# Fitting a minibinder to a GNAT acetyltransferase

How does a small protein grip a surface where aromatic rings and aliphatic side chains lie among charges of both signs? Covering the greasy parts releases water, but any polar group buried along the way needs a new partner. That is our problem with this acetyltransferase (GNAT) domain-containing protein from Bacteroidota.

Here is the target: MILLEEYSEAYLAKSWEWLNDTQIKSLTNTTDFTKAEQQKWFLNLAKKVDYKIWGVSFDGVPIGVFGIKNIDLLCKEGEYWGYIGEKEYWGKGLGEIIINEVLHIATFTLGLDCVYLKVLESNKVARNLYKKCHFKEIRQDNGIITMVKGLQ

And here is our 65-residue starting binder: MENLTRKELLAAKRYEKYRELRRKKAASSSSSSSSSPFFFGDDDDVELTEEERQRVREEVAAEAQ

Computed backbone of the complex, before any changes:
């Protein structure tokens, strides 16, 4: 089943493979990066107080990475992001399950009132998923759609 | 544009102002921060200070009056 786990070096290694895949890069608007840049980012994660990140597994198989960044506890909001890196797990309804788990944590553990996100206009699958999860479109700019969801 | 609740509207206004501010900071630097999570690396490459965040919070609150 779906499990949100601590983001470990195992997920770091998998995320190198996932985010260097051409299709995943294009769907997520991922910029080019080096191993050194990735390692530096990973070492800095422990310092970030406004950032939560998880590796996600299905029946013990690592399948993706999800998180909430730019967490603002004064305004009770943050930015959702994530991807399923293992393509054989696409189209199985897992994205919706994972989003709902993350939003549950945002609501009940982090006490957030709202979550926003970015998605490429061209990523029809993700856009439809977020609409199904009751995200509302705020703005569309330069091929990027921003959306918001109240957690009440 | 969909109908937003008040909380959603205020969050959306802050989010857009944060993104605009990040773009301005990136444009004034020849070496944009590359320590972002790589995912959607355009306006998320630049860290905002707590003072900058507080200014946005206050600006949005004033506009909602």
């Amino acid at each position: 089943m779906i499990l949100l786990e601590e983001y470990s070096e195992a997920y770091l290694a998998k995320s190198w493979e996932w985010l260097n895949d051409t299709q995943i890069k294009s769907l997520t608007n991922t910029t080019d990066f080096t191993k050194a840049e990735q390692q530096k980012w990973f070492l800095n994660l422990a310092k970030k107080v406004d950032y939560k990140i998880w590796g996600v597994s299905f029946d013990g198989v690592p399948i993706g990475v999800f998180g909430i960044k730019n967490i603002d506890l004064l305004c009770k909001e943050g930015e959702y992001w994530g991807y399923i890196g293992e393509k054989e797990y696409w189209g199985k309804g897992l994205g919706e399950i994972i989003i709902n788990e993350v939003l549950h944590i945002a609501t009940f553990t982090l006490g957030l009132d709202c979550v926003y996100l970015k998605v490429l206009e061209s990523n029809k699958v993700a856009r439809n998923l977020y609409k199904k999860c009751h995200f509302k479109e705020i703005r569309q700019d330069n091929g990027i759609i921003t959306m918001v969801k109240g957690l009440q | 544009m969909e109908n937003l609740t008040r909380k959603e509207l205020l969050a959306a206004k802050r989010y857009e102002k944060y993104r605009e501010l990040r773009r301005k900071k990136a444009a004034s630097s020849s070496s944009s921060s590359s320590s972002s999570p790589f995912f959607f690396g355009d306006d998320d490459d630049v860290e905002l200070t707590e003072e900058e965040r507080q200014r946005v919070r206050e600006e949005v609150a004033a506009e909602a009056q």

Every structure and outcome that follows is computed, and none comes from an experiment.

The binder lays its first helix across the target's strands, runs a long loop past several aromatic residues, and touches down again with a second helix. We compare each trial with the best design so far, the parent, and carry mutations forward only when they improve on it.

## Trial 1

We begin with S35P+G41Y+Q54L. All three original residues only graze the target: S35 at W41, G41 at N29 and T31, and Q54 at L74. The variant is predicted to bind more weakly. The tyrosine rests against target N29, K118 and I144, but binder Y15 loses target E79. Perhaps the loop needs the flexibility that glycine and serine allow.

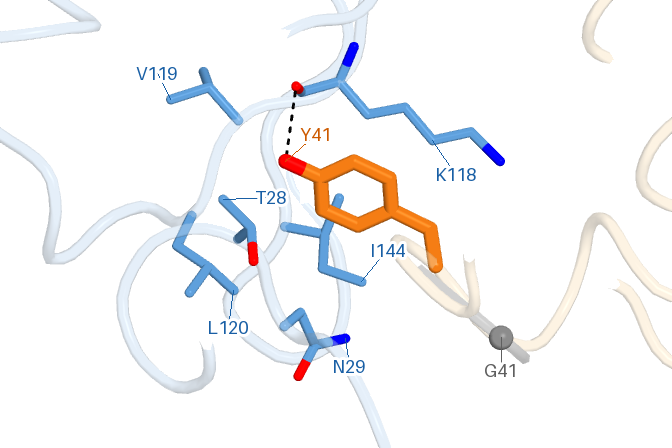
G41Y near target N29, K118 and I144, with the old side chain gray, the new one orange and target residues blue. Dashes in these pictures mark polar contacts in a single prediction; the discussion ignores those that don't recur across predictions.

## Trial 2

Next comes M1Y+K7W+D44E. Binder M1 hardly engages, whereas K7 forms a salt bridge with target D113, and D44 pairs with target K69 and K118. The set is predicted to be very harmful. Tyrosine lies along target E137 to R139 and tryptophan against D113 and Q152, but those salt bridges vanish. The added aromatic surface apparently cannot replace them.

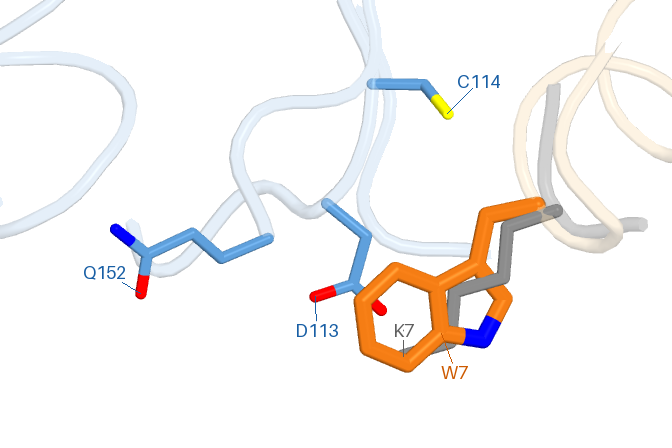
K7W beside target D113, C114 and Q152.

## Trial 3

In L10E+G41S+R53Q, binder L10 has no lasting partner, G41 skims target N29 and T31, and R53 pairs with target D50. The result is inferior by the score. Serine hydrogen-bonds to target T31, and binder D42 finds target K118, but the D50 bridge is gone. That loss, or giving up glycine, may outweigh the gains.

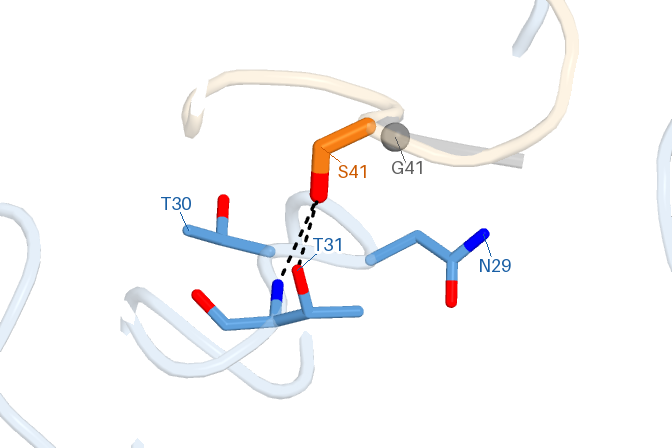
G41S beside target N29, T30 and T31.

## Trial 4

Now consider E2V+R14L+R19E. Binder E2 bonds to the backbone of target E137; on the first helix, R14 pairs with target E77 and R19 leans on target T146. The mutations are predicted to impair binding severely. No reliable placement emerges, so we can only infer that losing two arginines upsets the charge match with the acidic patch around target E77.

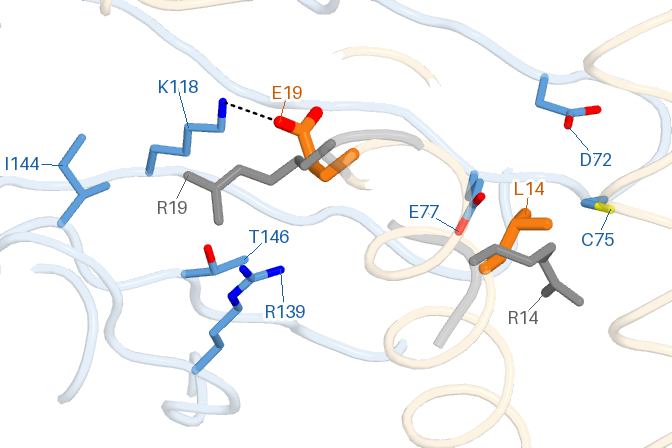
R14L+R19E with target C75, E77, K118 and T146.

## Trial 5

E8N+R14L+D42N changes that same R14, along with D42, which brushes target I144, and E8, which holds target K136 by a salt bridge and G150 by its backbone. Predicted binding is much weaker, and the binder's position is again uncertain. The shared R14L is a suspect, since leucine cannot pair with a carboxylate, but it is never tested alone.

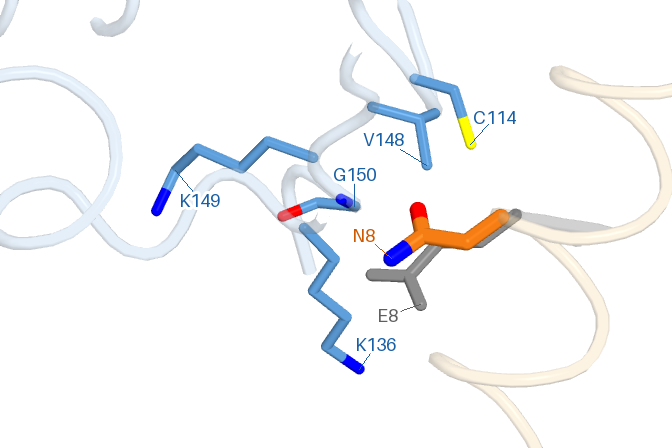
E8N, overlaid on the parent's pose, near target K136, V148 and G150.

## Trial 6

What about E16D+F39P+D42G? Binder E16 engages target R139 and T146, F39 covers target T28, W81, G82 and Y83, and D42 is peripheral. The combination is predicted to be harmless, with no gain, so the parent stays. Aspartate keeps the R139 bridge, and proline retains all of phenylalanine's partners except G82. A compact ring seems sufficient here.

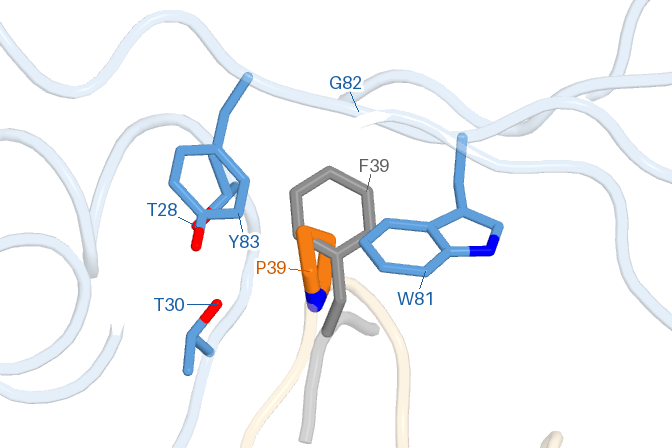
F39P against target T28, W81 and Y83.

## Trial 7

With E2M+L4H+R23K we visit the binder's N-terminus, where E2 bonds to target E137 and L4 rests on target K136; farther along, R23 just reaches target D141. This version is predicted to bind more weakly. Methionine and lysine find no stable partners, and histidine turns to target Q152. The terminus probably loses some hold on the strand.

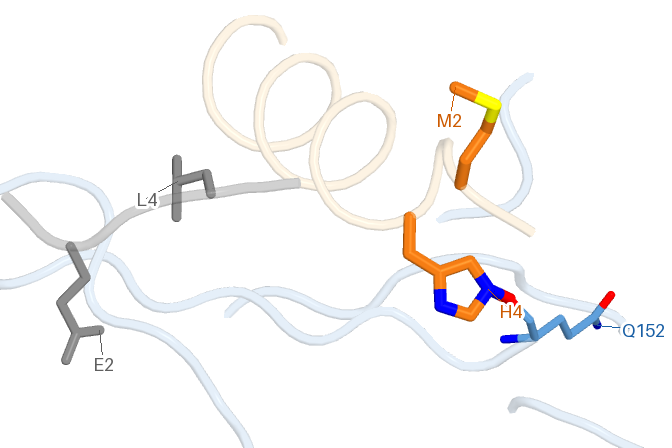
L4H+E2M with target Q152, the old binder overlaid on the new pose.

## Trial 8

Y15F+F38Q+F39P alters three aromatics. Binder Y15 hydrogen-bonds to target E79, F38 nestles among target F33, E37, Q38 and W41, and F39 lies on the target's W81 patch. The variant is predicted to bind more tightly and becomes the parent.

F15 keeps the packing against target E79, Y116 and T146 and adds L117 and K118, suggesting that the ring settles better without its hydroxyl. The new glutamine bonds to target Y51, P39 sits on target T28, W81 and Y83, and binder P37 takes over target F33 and Q38. The credit belongs to the set.

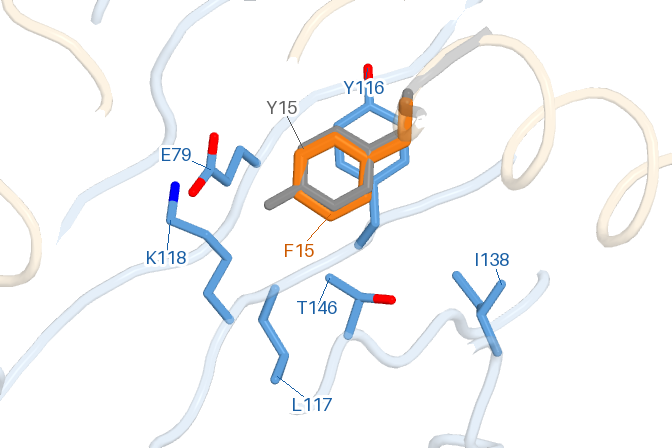
Y15F among target E79, Y116, L117, K118 and T146.

## Trial 9

Take R22A+S33V+R57K. Binder R22 hydrogen-bonds to target N70, S33 is free, and R57 pairs with target D72 while lying across L74 and C75. The design is far inferior by the score, with no dependable pose to inspect. Lysine preserves a charge, so the reach and hydrogen bonding of either arginine may be what is missing.

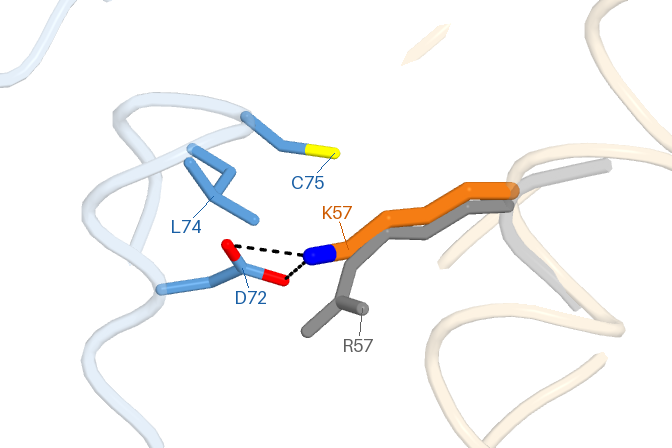
R57K beside target D72, L74 and C75.

## Trial 10

In L4F+E8R+D42E, binder L4 and E8 both start on target K136, and D42 bonds to target T31. These mutations are predicted to be strongly harmful. Phenylalanine moves to target Q152, E42 scarcely meets T31, and arginine lies along target V148 to G150 without the salt bridge. Binder N3 also releases K136. Putting a positive charge beside that lysine is a plausible cause.

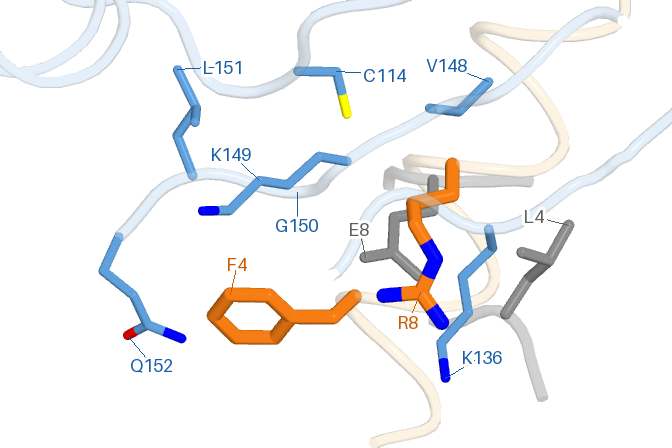
E8R+L4F near target K136, V148, G150 and Q152.

## Trial 11

S31A+S35K+D42G stays within the long loop. Binder S31 has no regular partner, S35 touches target F33, and D42 bonds to target T31. The trio is predicted to improve binding, and we carry it forward.

The new residues make fleeting contacts at most, so they explain little directly. Elsewhere, binder E16 gains packing against target I138 and T146, while D44 leaves target K69 and the like-charged E79. Glycine may let this acidic stretch relax.

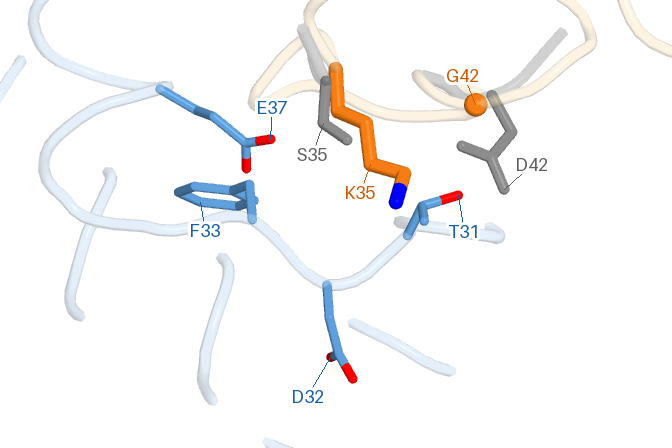
S35K+D42G near target T31, D32, F33 and E37.

## Trial 12

Now we try A12F+P37N+P39S. Binder A12 meets target I138, P37 touches target F33, Q38 and W41, and P39 covers target T28, W81 and Y83. Binding is predicted to be much weaker. Phenylalanine adds target R139 and asparagine stays near W41, but serine abandons the W81 patch. Binder F15 also loses contacts. Lost proline packing and a crowded helix could both contribute.

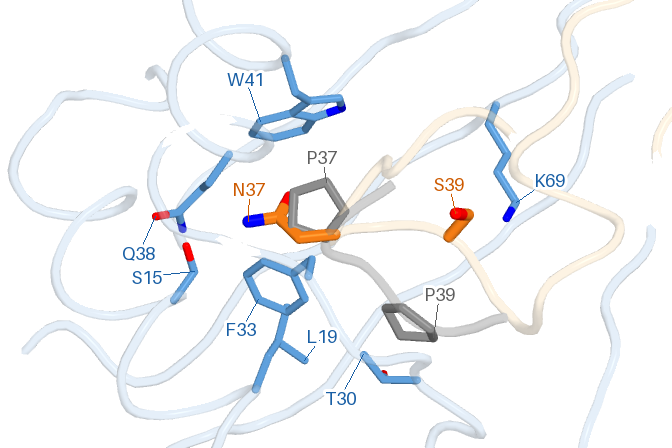
P37N+P39S with target L19, T30, F33, W41 and K69.

## Trial 13

K35S+P39F+G42D restores three starting residues. Binder K35 and G42 only skim the surface, while P39 occupies the target's W81 patch. The reversal is predicted to impair binding greatly. Phenylalanine goes to target W41 instead, and aspartate pairs with target K69 but approaches the negative E79. Since F39 fitted the patch in the starting design, its suitability probably depends on the surrounding loop.

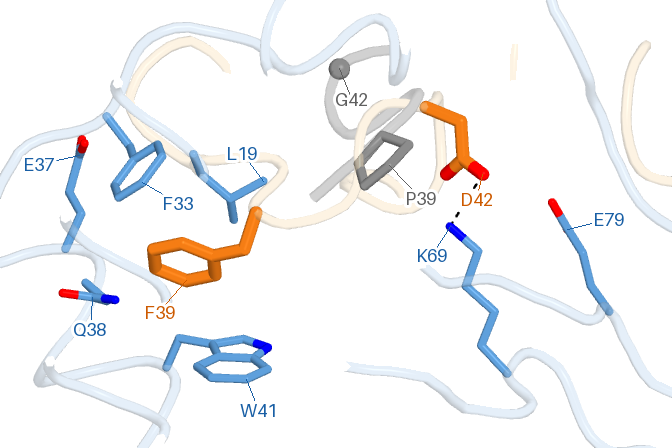
P39F+G42D with target W41, K69 and E79, the old binder overlaid on the new pose.

## Trial 14

In F15Y+S29G+K35S, binder F15 begins among target E79, Y116, L117, K118 and T146, while S29 and K35 contribute little contact. The variant is inferior by the score. Serine gains a backbone bond to target D32, and tyrosine bonds to T146, but the ring now touches only Y116 and T146. As trial 8 suggested, satisfying the hydroxyl may cost packing.

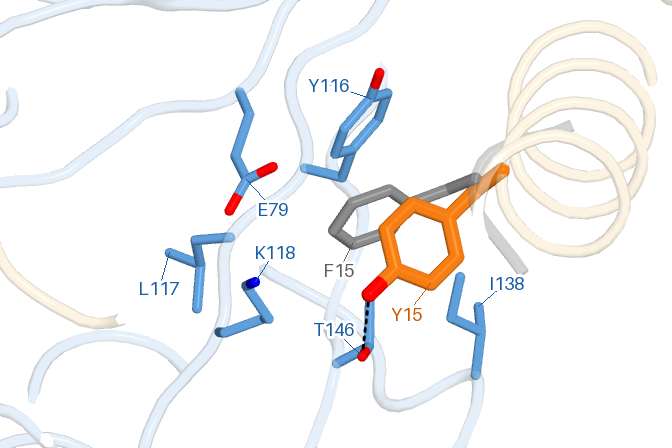
F15Y among target E79, Y116, L117, K118 and T146.

## Trial 15

Next is L4Y+E16I+G41P. Binder L4 touches target K136, E16 bonds to target R139 and T146, and G41 hovers by target N29 and T31. The set is predicted to be harmful. Tyrosine gains a backbone bond to target E137, but isoleucine merely leans on R139, with neither polar link. That loss is a likely cost, and proline may also constrain the loop.

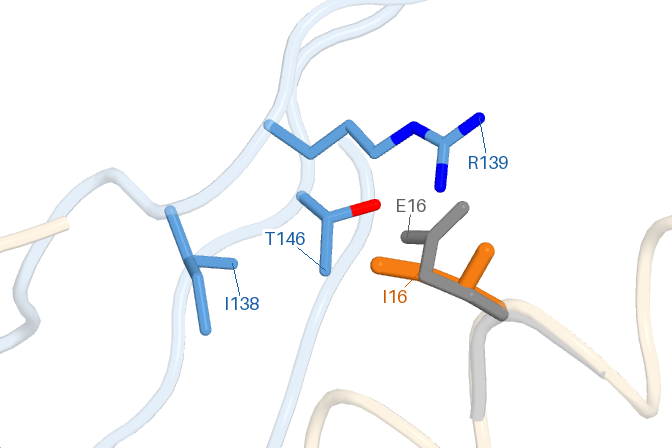
E16I beside target I138, R139 and T146.

## Trial 16

Consider N3R+R19Q+R22H. Binder N3 bonds through its backbone to target K136, R19 lies on target K118 and T146, and R22 bonds to target N70. This design is predicted to bind more weakly. The backbone bond survives, but glutamine keeps only K118 and histidine loses N70. The shorter side chains seem unable to span the gap.

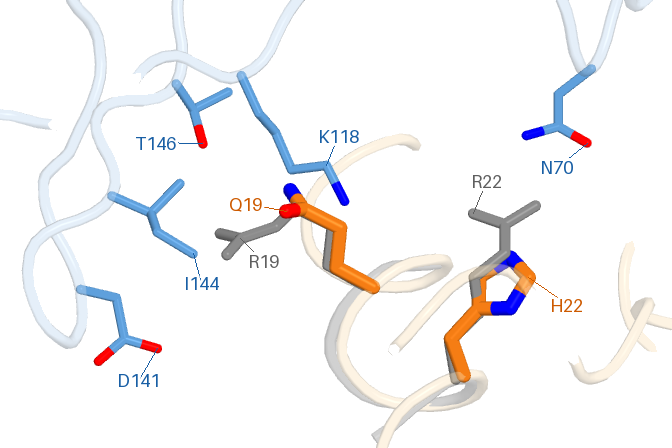
R19Q+R22H with target N70, K118 and T146.

## Trial 17

A11L+R22Q+F40Y involves both helix and loop. Binder A11 sits against target C114 and Y116, R22 reaches target N70, and F40 pairs backbone to backbone with target T28 and N29, its ring against K118 to L120 and I144. The mutations are predicted to be very harmful.

The binder shifts: tyrosine relocates to target W81 and Y83 without those backbone bonds, leucine meets target E77, Y116 and V148, and glutamine finds nothing. Extra bulk at binder position 11 or 40 may force the move.

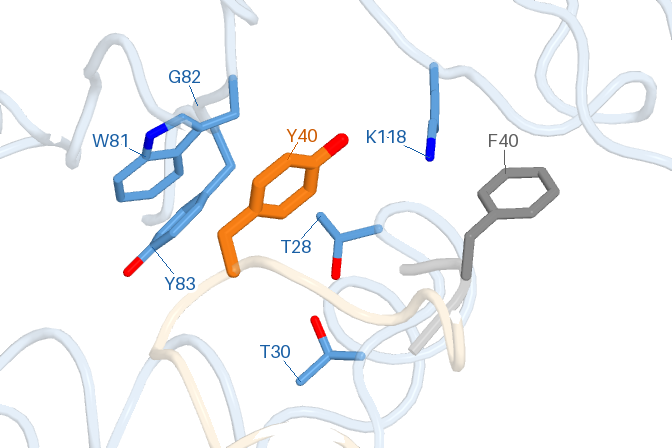
F40Y with target T28, W81, Y83 and K118, the old binder overlaid on the new pose.

## Trial 18

In K7V+R22A+R23E, binder K7 starts paired with target D113, R22 bonded to target N70, and R23 near target D141. The outcome is far inferior by the score. The pose moves, valine touches target D113 and C114 without a salt bridge, alanine loses N70, and glutamate faces the like-charged D141. Removing three positive charges probably spoils the helix's electrostatic fit.

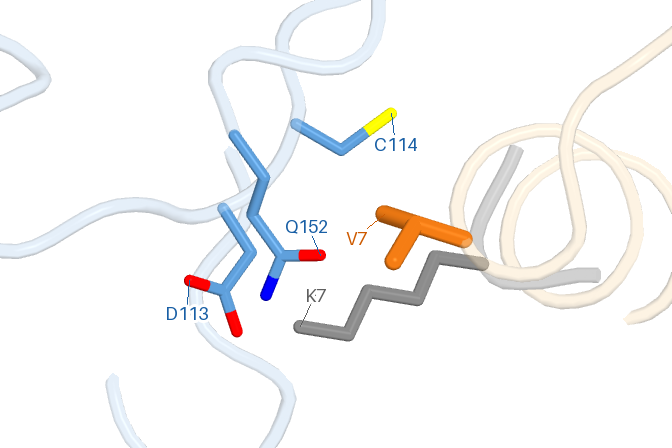
K7V beside target D113, C114 and Q152.

## What this target asks of a binder

The best design comes from trial 11 and carries Y15F+S31A+S35K+F38Q+F39P+D42G: MENLTRKELLAAKRFEKYRELRRKKAASSSASSSKSPQPFGGDDDVELTEEERQRVREEVAAEAQ

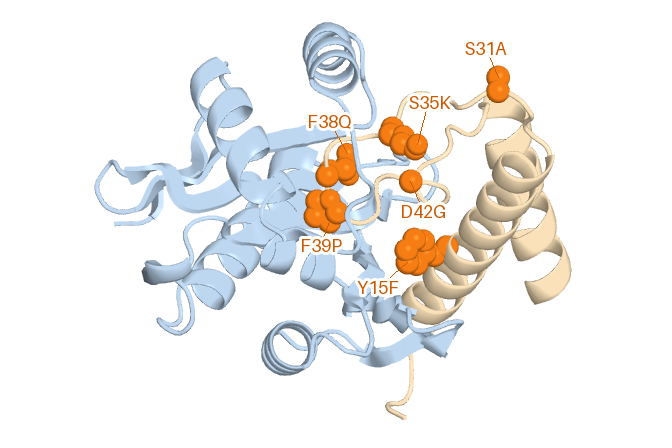
The final complex, with the target pale blue, the binder pale orange and side chains that differ from the start as orange spheres.

Because mutations always come in groups, our lessons about single positions are inferences. On the first helix, the predictions favor phenylalanine at 15 and small alanines at 11 and 12, framed by matched charges: binder K7, E8, R14 and E16 opposite target D113, K136, E77 and R139, respectively. They also favor long arginines at 19, 22 and 57, reaching target T146, N70 and D72.

In the binder's loop, they favor prolines at 37 and 39 against the target's aromatics, glutamine at 38 bonded to target Y51, phenylalanine at 40 with its backbone bonds intact, and glycines at 41 and 42. They argue against reversing paired charges, shortening those arginines, enlarging the alanines, or adding hydroxyls to the two phenylalanines. In these models, a new contact at the edge seldom pays for disturbing the ones already in place.